Q: What is the target, and where does the binder sit on it?

A: The target is bL27, a protein of the large ribosomal subunit. The binder, a nanobody, is modelled against a largely hydrophobic patch of strands, the neighboring loops and the target's C-terminal end.

Q: Here is the target sequence: MAHKKGQGASRNGRDSESKRLGLKVGAGQRVSTGSILVRQRGTKWHPAVNVGRGKDDTLFALVDGIVVMKKTDRTYVSVIPQA

And here is the starting nanobody: QVQLQESGGGLVQAGGSLRLSCAASAAISRFSMYGWYRQAPGKERAAAAAALRDGTTYAADSVKGRFTISRDNAKNTVYLQMNSLKPEDTAVYYCAAFLKGRRPISYWGQGTQVTVSS

Backbone model:
């Protein structure tokens, strides 16, 4: 038998990815360069100062620092650089 | 090249107030962020209060409600109003400014001492 039963039951990994979405850090939290700040699909949170956006809309810190957020018509995430 | 010069530090009694000034040699509108960092003896330098280009302000929990950052664009000057001062606020206060770019370029003043006596 060329096919295993587990192969036919395999699923796309998209459902497991949604279980890990959301805000990963709090305002005032200390982070390092590259730290994941938000995992999201689309831009519920928007990158601002010292925050980068990956191709999957993940937000990550560009510098070591302290996370701050501003909510206006959108929610923006920034990092205040560590000295 | 941006130069920053702090003034307004000194000795003050607990409960008192001070206003720090930071004169910049460039327009403040060019900064992505500016603010005040402080370093107490034996501690690492940390942000006390900051303002971002987008209008976001930050204050450390230890100074919230007591410290207010502001600016005067015509004078290229940033201010820190410090009220209800505590001995724990004793530190060297540094003005800092950051330019937007691939690698953030930072400028720092030489620092001004604030000493709060009980």
């Amino acid at each position: 038998m060329a096919h295993k039963k587990g192969q036919g039951a395999s699923r796309n990994g998209r459902d497991s990815e949604s279980k890990r979405l959301g805000l990963k850090v709090g305002a005032g939290q200390r982070v390092s360069t590259g730290s994941i700040l938000v995992r999201q699909r689309g831009t519920k949170w928007h990158p601002a100062v010292n925050v980068g956006r990956g191709k999957d809309d993940t937000l990550f810190a560009l510098v070591d620092g302290i996370v701050v957020m501003k909510k206006t018509d959108r929610t923006y995430v920034s990092v205040i650089p560590q000295a | 090249q941006v130069q920053l010069q702090e003034s307004g530090g000194g000795l003050v009694q607990a409960g008192g107030s001070l206003r720090l000034s930071c004169a910049a040699s460039a327009a403040i509108s060019r900064f992505s962020m500016y603010g005040w960092y402080r370093q107490a003896p034996g501690k690492e330098r940390a942000a006390a209060a900051a303002a971002l280009r987008d209008g976001t302000t930050y204050a450390a929990d230890s100074v919230k409600g007591r410290f207010t950052i502001s600016r005067d664009n015509a004078k290229n000057t940033v201010y820190l109003q410090m009220n209800s001062l505590k001995p724990e606020d004793t530190a060297v206060y540094y003005c800092a400014a950051f330019l937007k770019g691939r690698r953030p370029i930072s400028y720092w003043g030489q620092g001004t001492q604030v000493t709060v006596s009980s």

How do they meet?

A: All structures and binding effects described here come from prediction rather than measurement. The binder's Tyr58 lies across target Ile66, Val68 and Ile80, while its Met33, Ala50, Leu52 and Phe98 gather around target Ile80 and Pro81. In the binder's framework, Tyr37 hydrogen-bonds to the backbone of target Pro81, and Glu44 forms a salt bridge with target Arg30.

Q: With that nanobody as the baseline, what does changing arginine 102 to aspartate in CDR3 do?

A: It is predicted to be tolerated, and the baseline stays. Neither side chain keeps a steady contact with the target, which probably explains why reversing the charge matters so little.

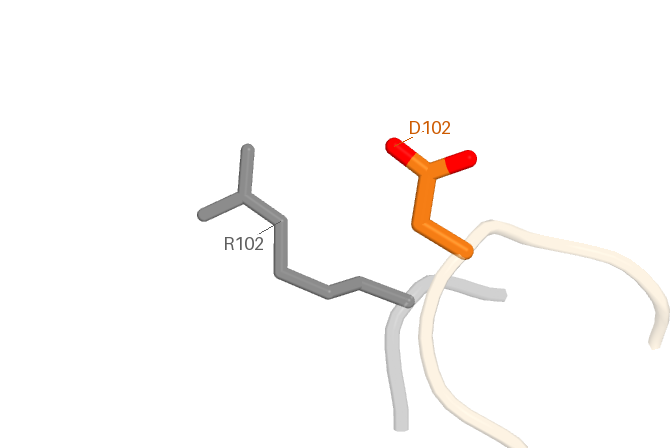
Arginine 102 to aspartate, with no target residue near enough to draw; close-ups show the old side chain in gray, the new in orange and target residues in blue. The close-ups each come from a single predicted structure, whose polar contacts are dashed; the discussion ignores those that don't recur across predictions.

Q: What about serine 32 to phenylalanine in CDR1?

A: This candidate is computed to be unfavorable and is set aside. Serine only grazes target Val49, whereas phenylalanine packs against it. That hydrophobic pairing looks reasonable, so the contacts do not explain the result.

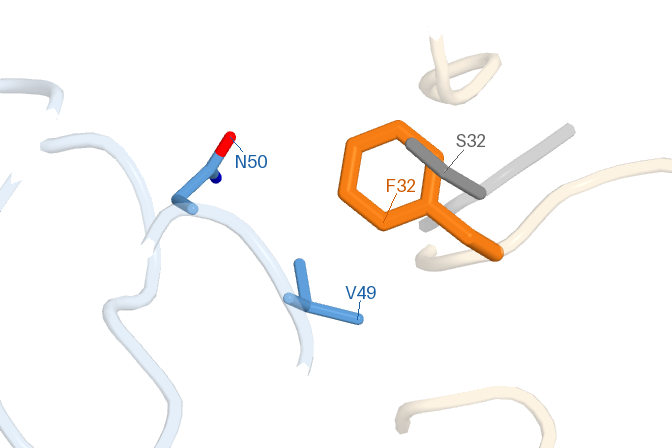
Serine 32 to phenylalanine, with target Val49 and Asn50.

Q: And phenylalanine 98 to methionine in CDR3?

A: The change is predicted to be advantageous, and this candidate becomes the baseline. Phenylalanine rests on target Pro81, while methionine lies against target Asn50, and the binder's Met33 loses its contact with target Ile80. A flexible, unbranched side chain may fit between these target loops more easily than a rigid ring.

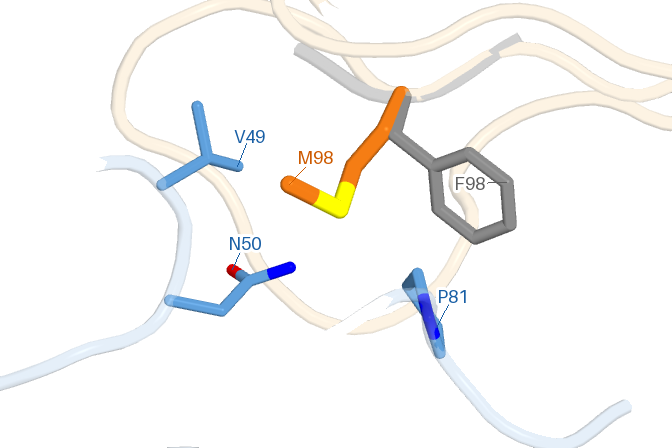
Phenylalanine 98 to methionine, with target Val49, Asn50 and Pro81.

Q: How does glycine 55 to aspartate in CDR2 fare?

A: It is computed to be neutral, so glycine stays. Both residues merely brush target Lys70, and the added negative charge forms no salt bridge with it.

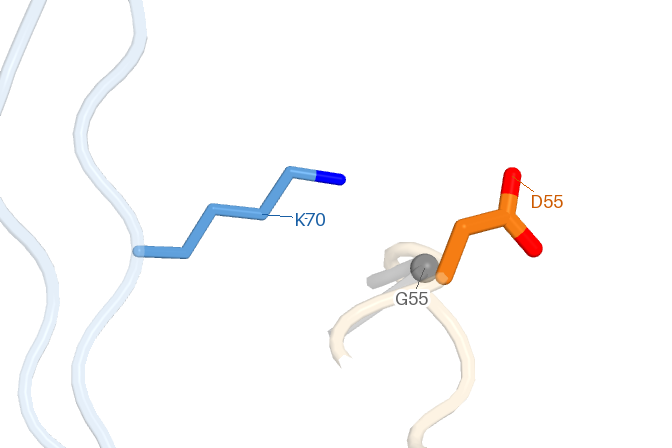
Glycine 55 to aspartate, beside target Lys70.

Q: Next door in CDR2, what about aspartate 54 to glycine?

A: This is predicted to be tolerated, without displacing the baseline. Asp54 has a backbone hydrogen bond with target Lys70, which the new glycine hardly touches. The binder's Gly55 picks up such a bond instead, so the loop seems to compensate.

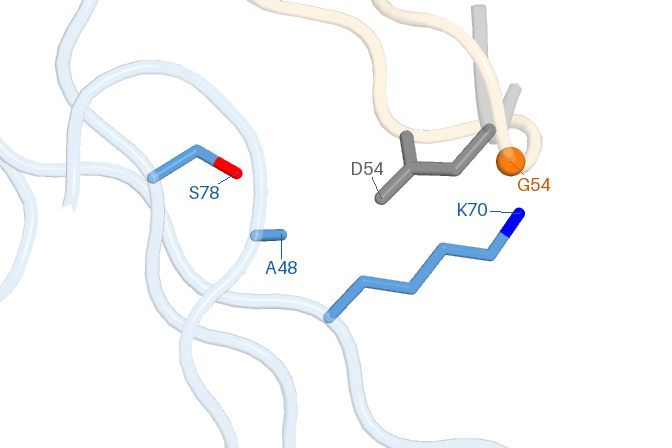
Aspartate 54 to glycine, with target Ala48, Lys70 and Ser78.

Q: What happens with methionine 33 to tyrosine in CDR1?

A: That change is predicted to be damaging, and methionine is kept. In the baseline, Met33 packs against target Pro81. Tyrosine reaches both Pro81 and Ile80, and the binder's Tyr37 gains contact with target Gln82. The stiffer ring or its hydroxyl may be awkward to accommodate, but the contacts themselves show no cause.

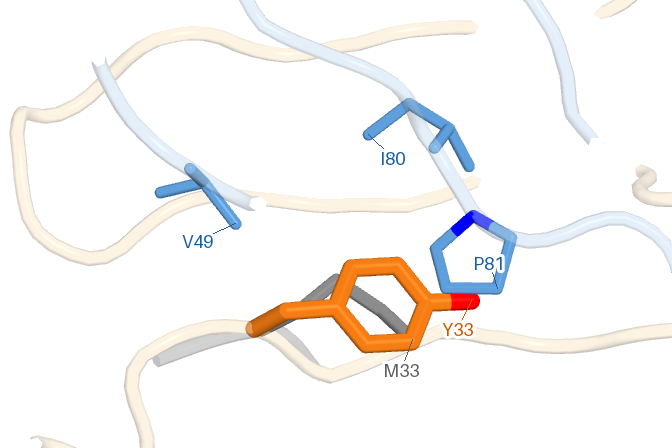
Methionine 33 to tyrosine, with target Val49, Ile80 and Pro81.

Q: And tyrosine 58 to arginine in CDR2?

A: It is computed to be strongly unfavorable and is dropped. Tyrosine covers target Ile66, Val68 and Ile80, whereas the arginine candidate cannot be placed on the target with confidence. A charged group is probably a poor partner for these hydrophobic side chains.

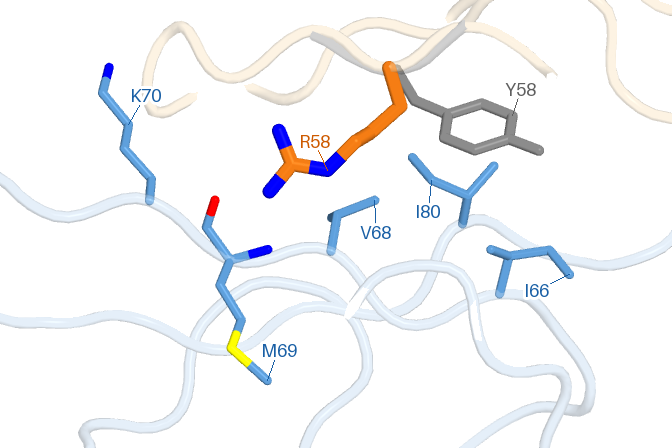
Tyrosine 58 to arginine, overlaid on the baseline's pose, with target Ile66, Val68, Met69, Lys70 and Ile80.

Q: What does tyrosine 58 to glutamine do?

A: The change is predicted to be severely damaging, so tyrosine stays. Glutamine still meets target Ile66, Val68 and Ile80, but the nanobody shifts: its Thr56 leaves target Lys70 and its Trp108 leaves target Ala83. A polar amide seems unable to hold the binder in position as the broad ring does.

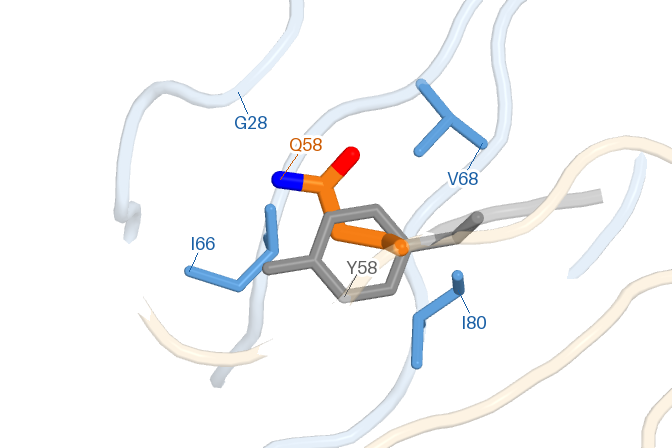
Tyrosine 58 to glutamine, with target Gly28, Ile66, Val68 and Ile80.

Q: Back in CDR3, how about methionine 98 to tryptophan?

A: This candidate is computed to be unfavorable, and the baseline keeps methionine. Tryptophan trades target Asn50 for Pro81. The binder's Met33 regains target Ile80, while its Thr56 loses target Val68. The arrangement resembles the one with phenylalanine, suggesting that aromatic bulk suits this position less well.

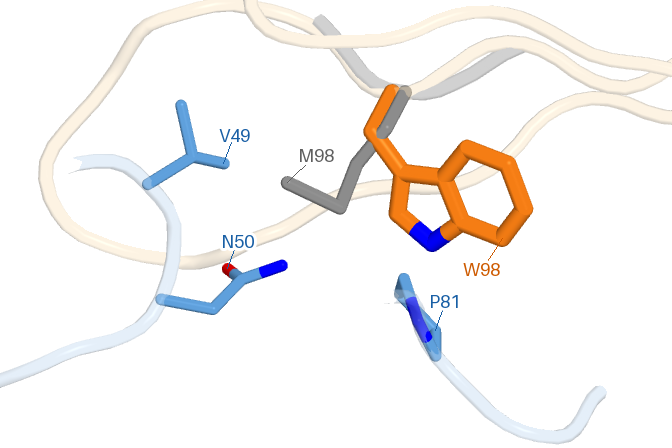
Methionine 98 to tryptophan, with target Val49, Asn50 and Pro81.

Q: What about tyrosine 58 to leucine in CDR2?

A: It is predicted to be damaging and is not kept, though it costs less than arginine or glutamine. Leucine contacts the same target residues, Ile66, Val68 and Ile80, and the binder's Tyr37 adds target Gln82. Hydrophobic character probably preserves part of tyrosine's contribution, but a smaller, branched side chain may cover the patch less fully.

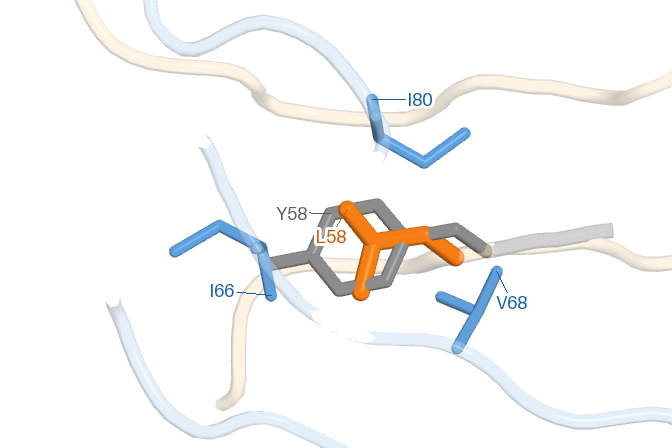
Tyrosine 58 to leucine, with target Ile66, Val68 and Ile80.

Q: And alanine 50 to glutamate, also in CDR2?

A: This change is computed to be highly unfavorable, so alanine remains. Its methyl group sits against target Ile80, and with glutamate no reliable binding arrangement emerges. The likely problem is a longer, charged side chain in a tight hydrophobic space, although size and charge cannot be separated here.

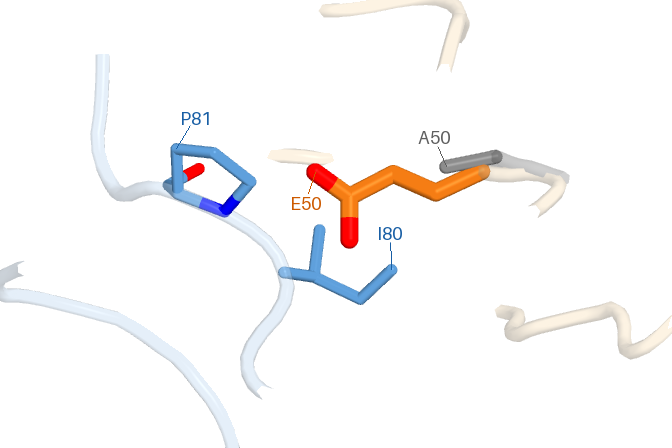
Alanine 50 to glutamate, overlaid on the baseline's pose, with target Ile80 and Pro81.

Q: How does glycine 55 to glutamate in that loop compare with the baseline?

A: It is predicted to be tolerated, with no gain to carry forward. Like glycine, glutamate only skims target Lys70. The binder's Asp54 now packs against that lysine and its Arg103 against target Asn50, without an appreciable effect on predicted binding.

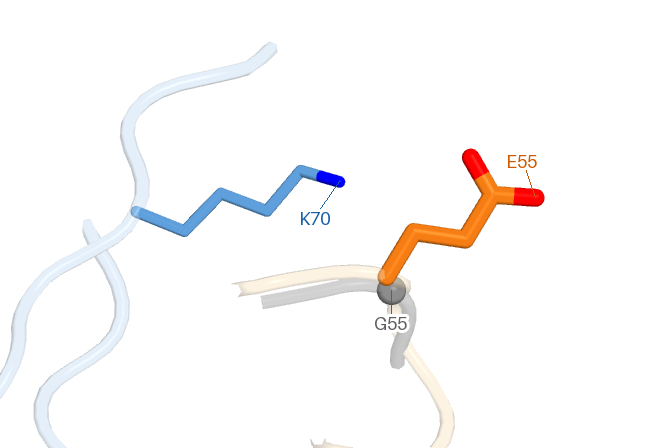
Glycine 55 to glutamate, beside target Lys70.

Q: And the opposite charge, glycine 55 to lysine?

A: That is computed to be neutral too, leaving the baseline as it is. Contact with target Lys70 stays marginal. Since negative and positive side chains fare alike, this position probably faces mostly solvent.

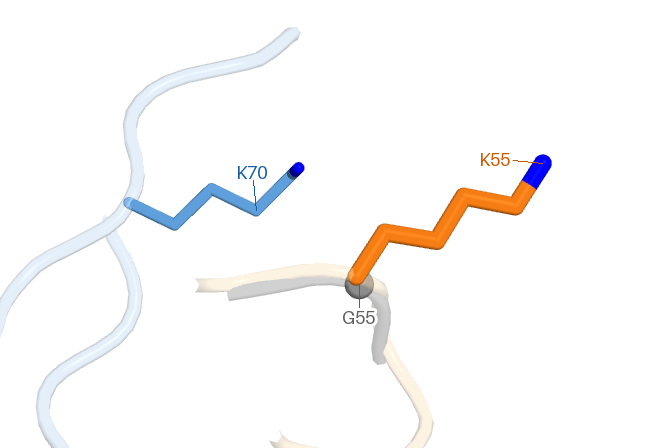
Glycine 55 to lysine, beside target Lys70.

Q: What comes of tyrosine 58 to proline in CDR2?

A: It is predicted to be very damaging and is discarded. Where tyrosine spans target Ile66, Val68 and Ile80, the proline candidate has no dependable placement. Proline removes the aromatic surface and a backbone hydrogen-bond donor, and it may also distort the binder's chain.

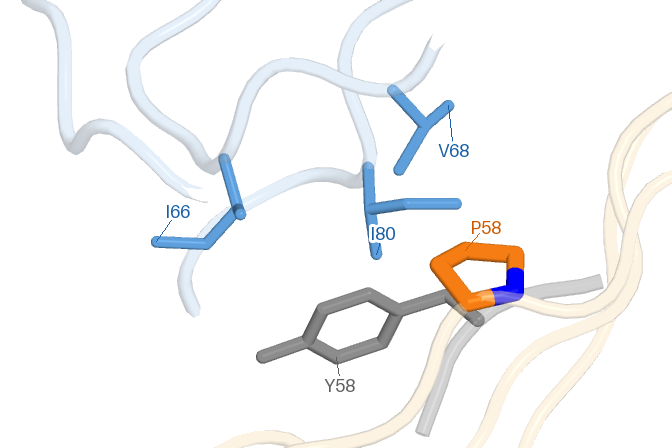
Tyrosine 58 to proline, overlaid on the baseline's pose, with target Ile66, Val68 and Ile80.

Q: What about proline 104 to leucine in CDR3?

A: The change is computed to be favorable, and it joins Met98 in a new baseline. Pro104 touches target Val63 in the starting design but has no steady contact once Met98 is present. Leucine packs against Val63, and the binder's Arg103 gains a backbone hydrogen bond with target Asn50. In exchange, binder Leu52 leaves target Ile80 and binder Met98 leaves Asn50. Leucine's hydrophobic reach and a freer backbone may both help the loop settle.

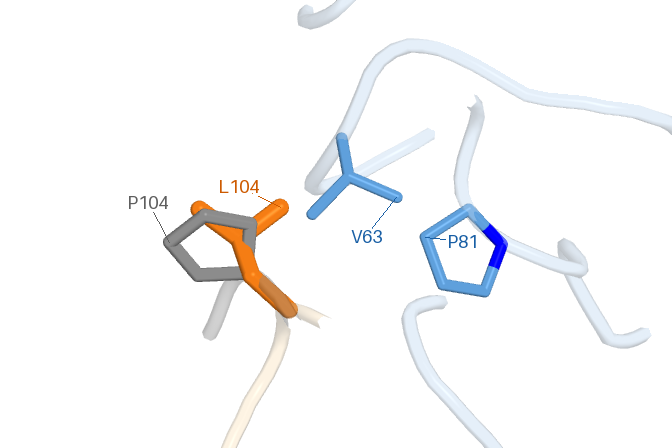
Proline 104 to leucine, with target Val63 and Pro81.

Q: On that baseline, what does methionine 98 to phenylalanine do?

A: Restoring the original CDR3 residue is predicted to be strongly damaging, so methionine stays. Both side chains rest on target Pro81, but with phenylalanine the binder's Arg103 loses its backbone hydrogen bond with target Asn50 and its packing against target Leu62 and Val63. Binder Leu52 gains target Ile80 and binder Leu104 gains target Pro81, apparently without making up the loss. The ring costs more here than alongside Pro104, perhaps because it disrupts the loop arrangement that leucine allows.

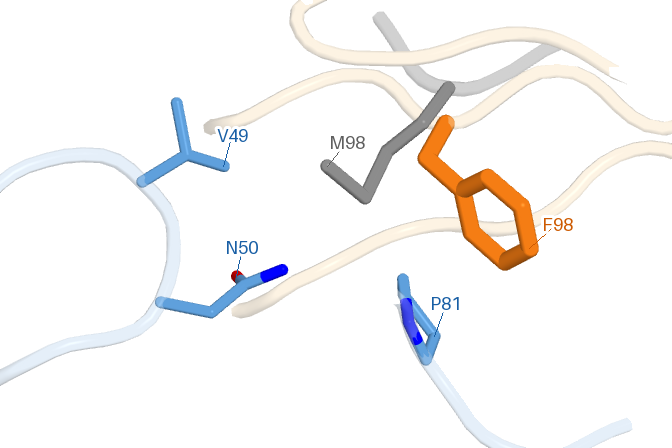
Methionine 98 to phenylalanine, with target Val49, Asn50 and Pro81.

Q: Which design comes out best overall?

A: The candidate combining phenylalanine 98 to methionine with proline 104 to leucine. It is computed to be far more favorable than the start, and its interface is predicted with confidence.

Its sequence is: QVQLQESGGGLVQAGGSLRLSCAASAAISRFSMYGWYRQAPGKERAAAAAALRDGTTYAADSVKGRFTISRDNAKNTVYLQMNSLKPEDTAVYYCAAMLKGRRLISYWGQGTQVTVSS

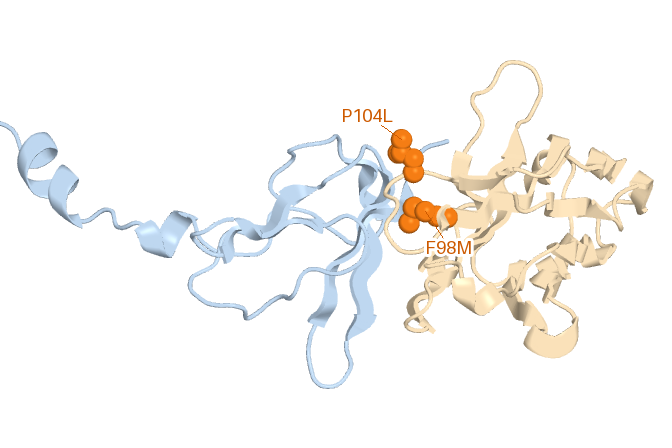
The whole final complex, with the target in pale blue, the binder in pale orange and the side chains that differ from the start as orange spheres.

Q: So what does this target want from a binder?

A: The predictions favor well-fitted hydrophobic cover for target Ile66, Val68, Ile80 and Pro81. On the binder, that means aromatic tyrosine at 58, small alanine at 50 and flexible methionines at 33 and 98. They also favor leucine at 104 against target Val63, with binder Arg103 lying along target Asn50, Leu62 and Val63. In the modelled framework, Tyr37, Arg45 and Trp108 hold the target's C-terminal end and Glu44 pairs with target Arg30, though no candidate tests those positions.

The predictions disfavor charged or polar replacements or proline at binder position 58 and, less sharply, leucine there. They also disfavor glutamate at 50 and aromatic rings at 32, 33 and 98, even where a ring adds contact. Binder positions 54, 55 and 102 accept the changes tried without predicted benefit, so the modelled preference is for a close fit on the hydrophobic surface over adjustments of charge around its edge.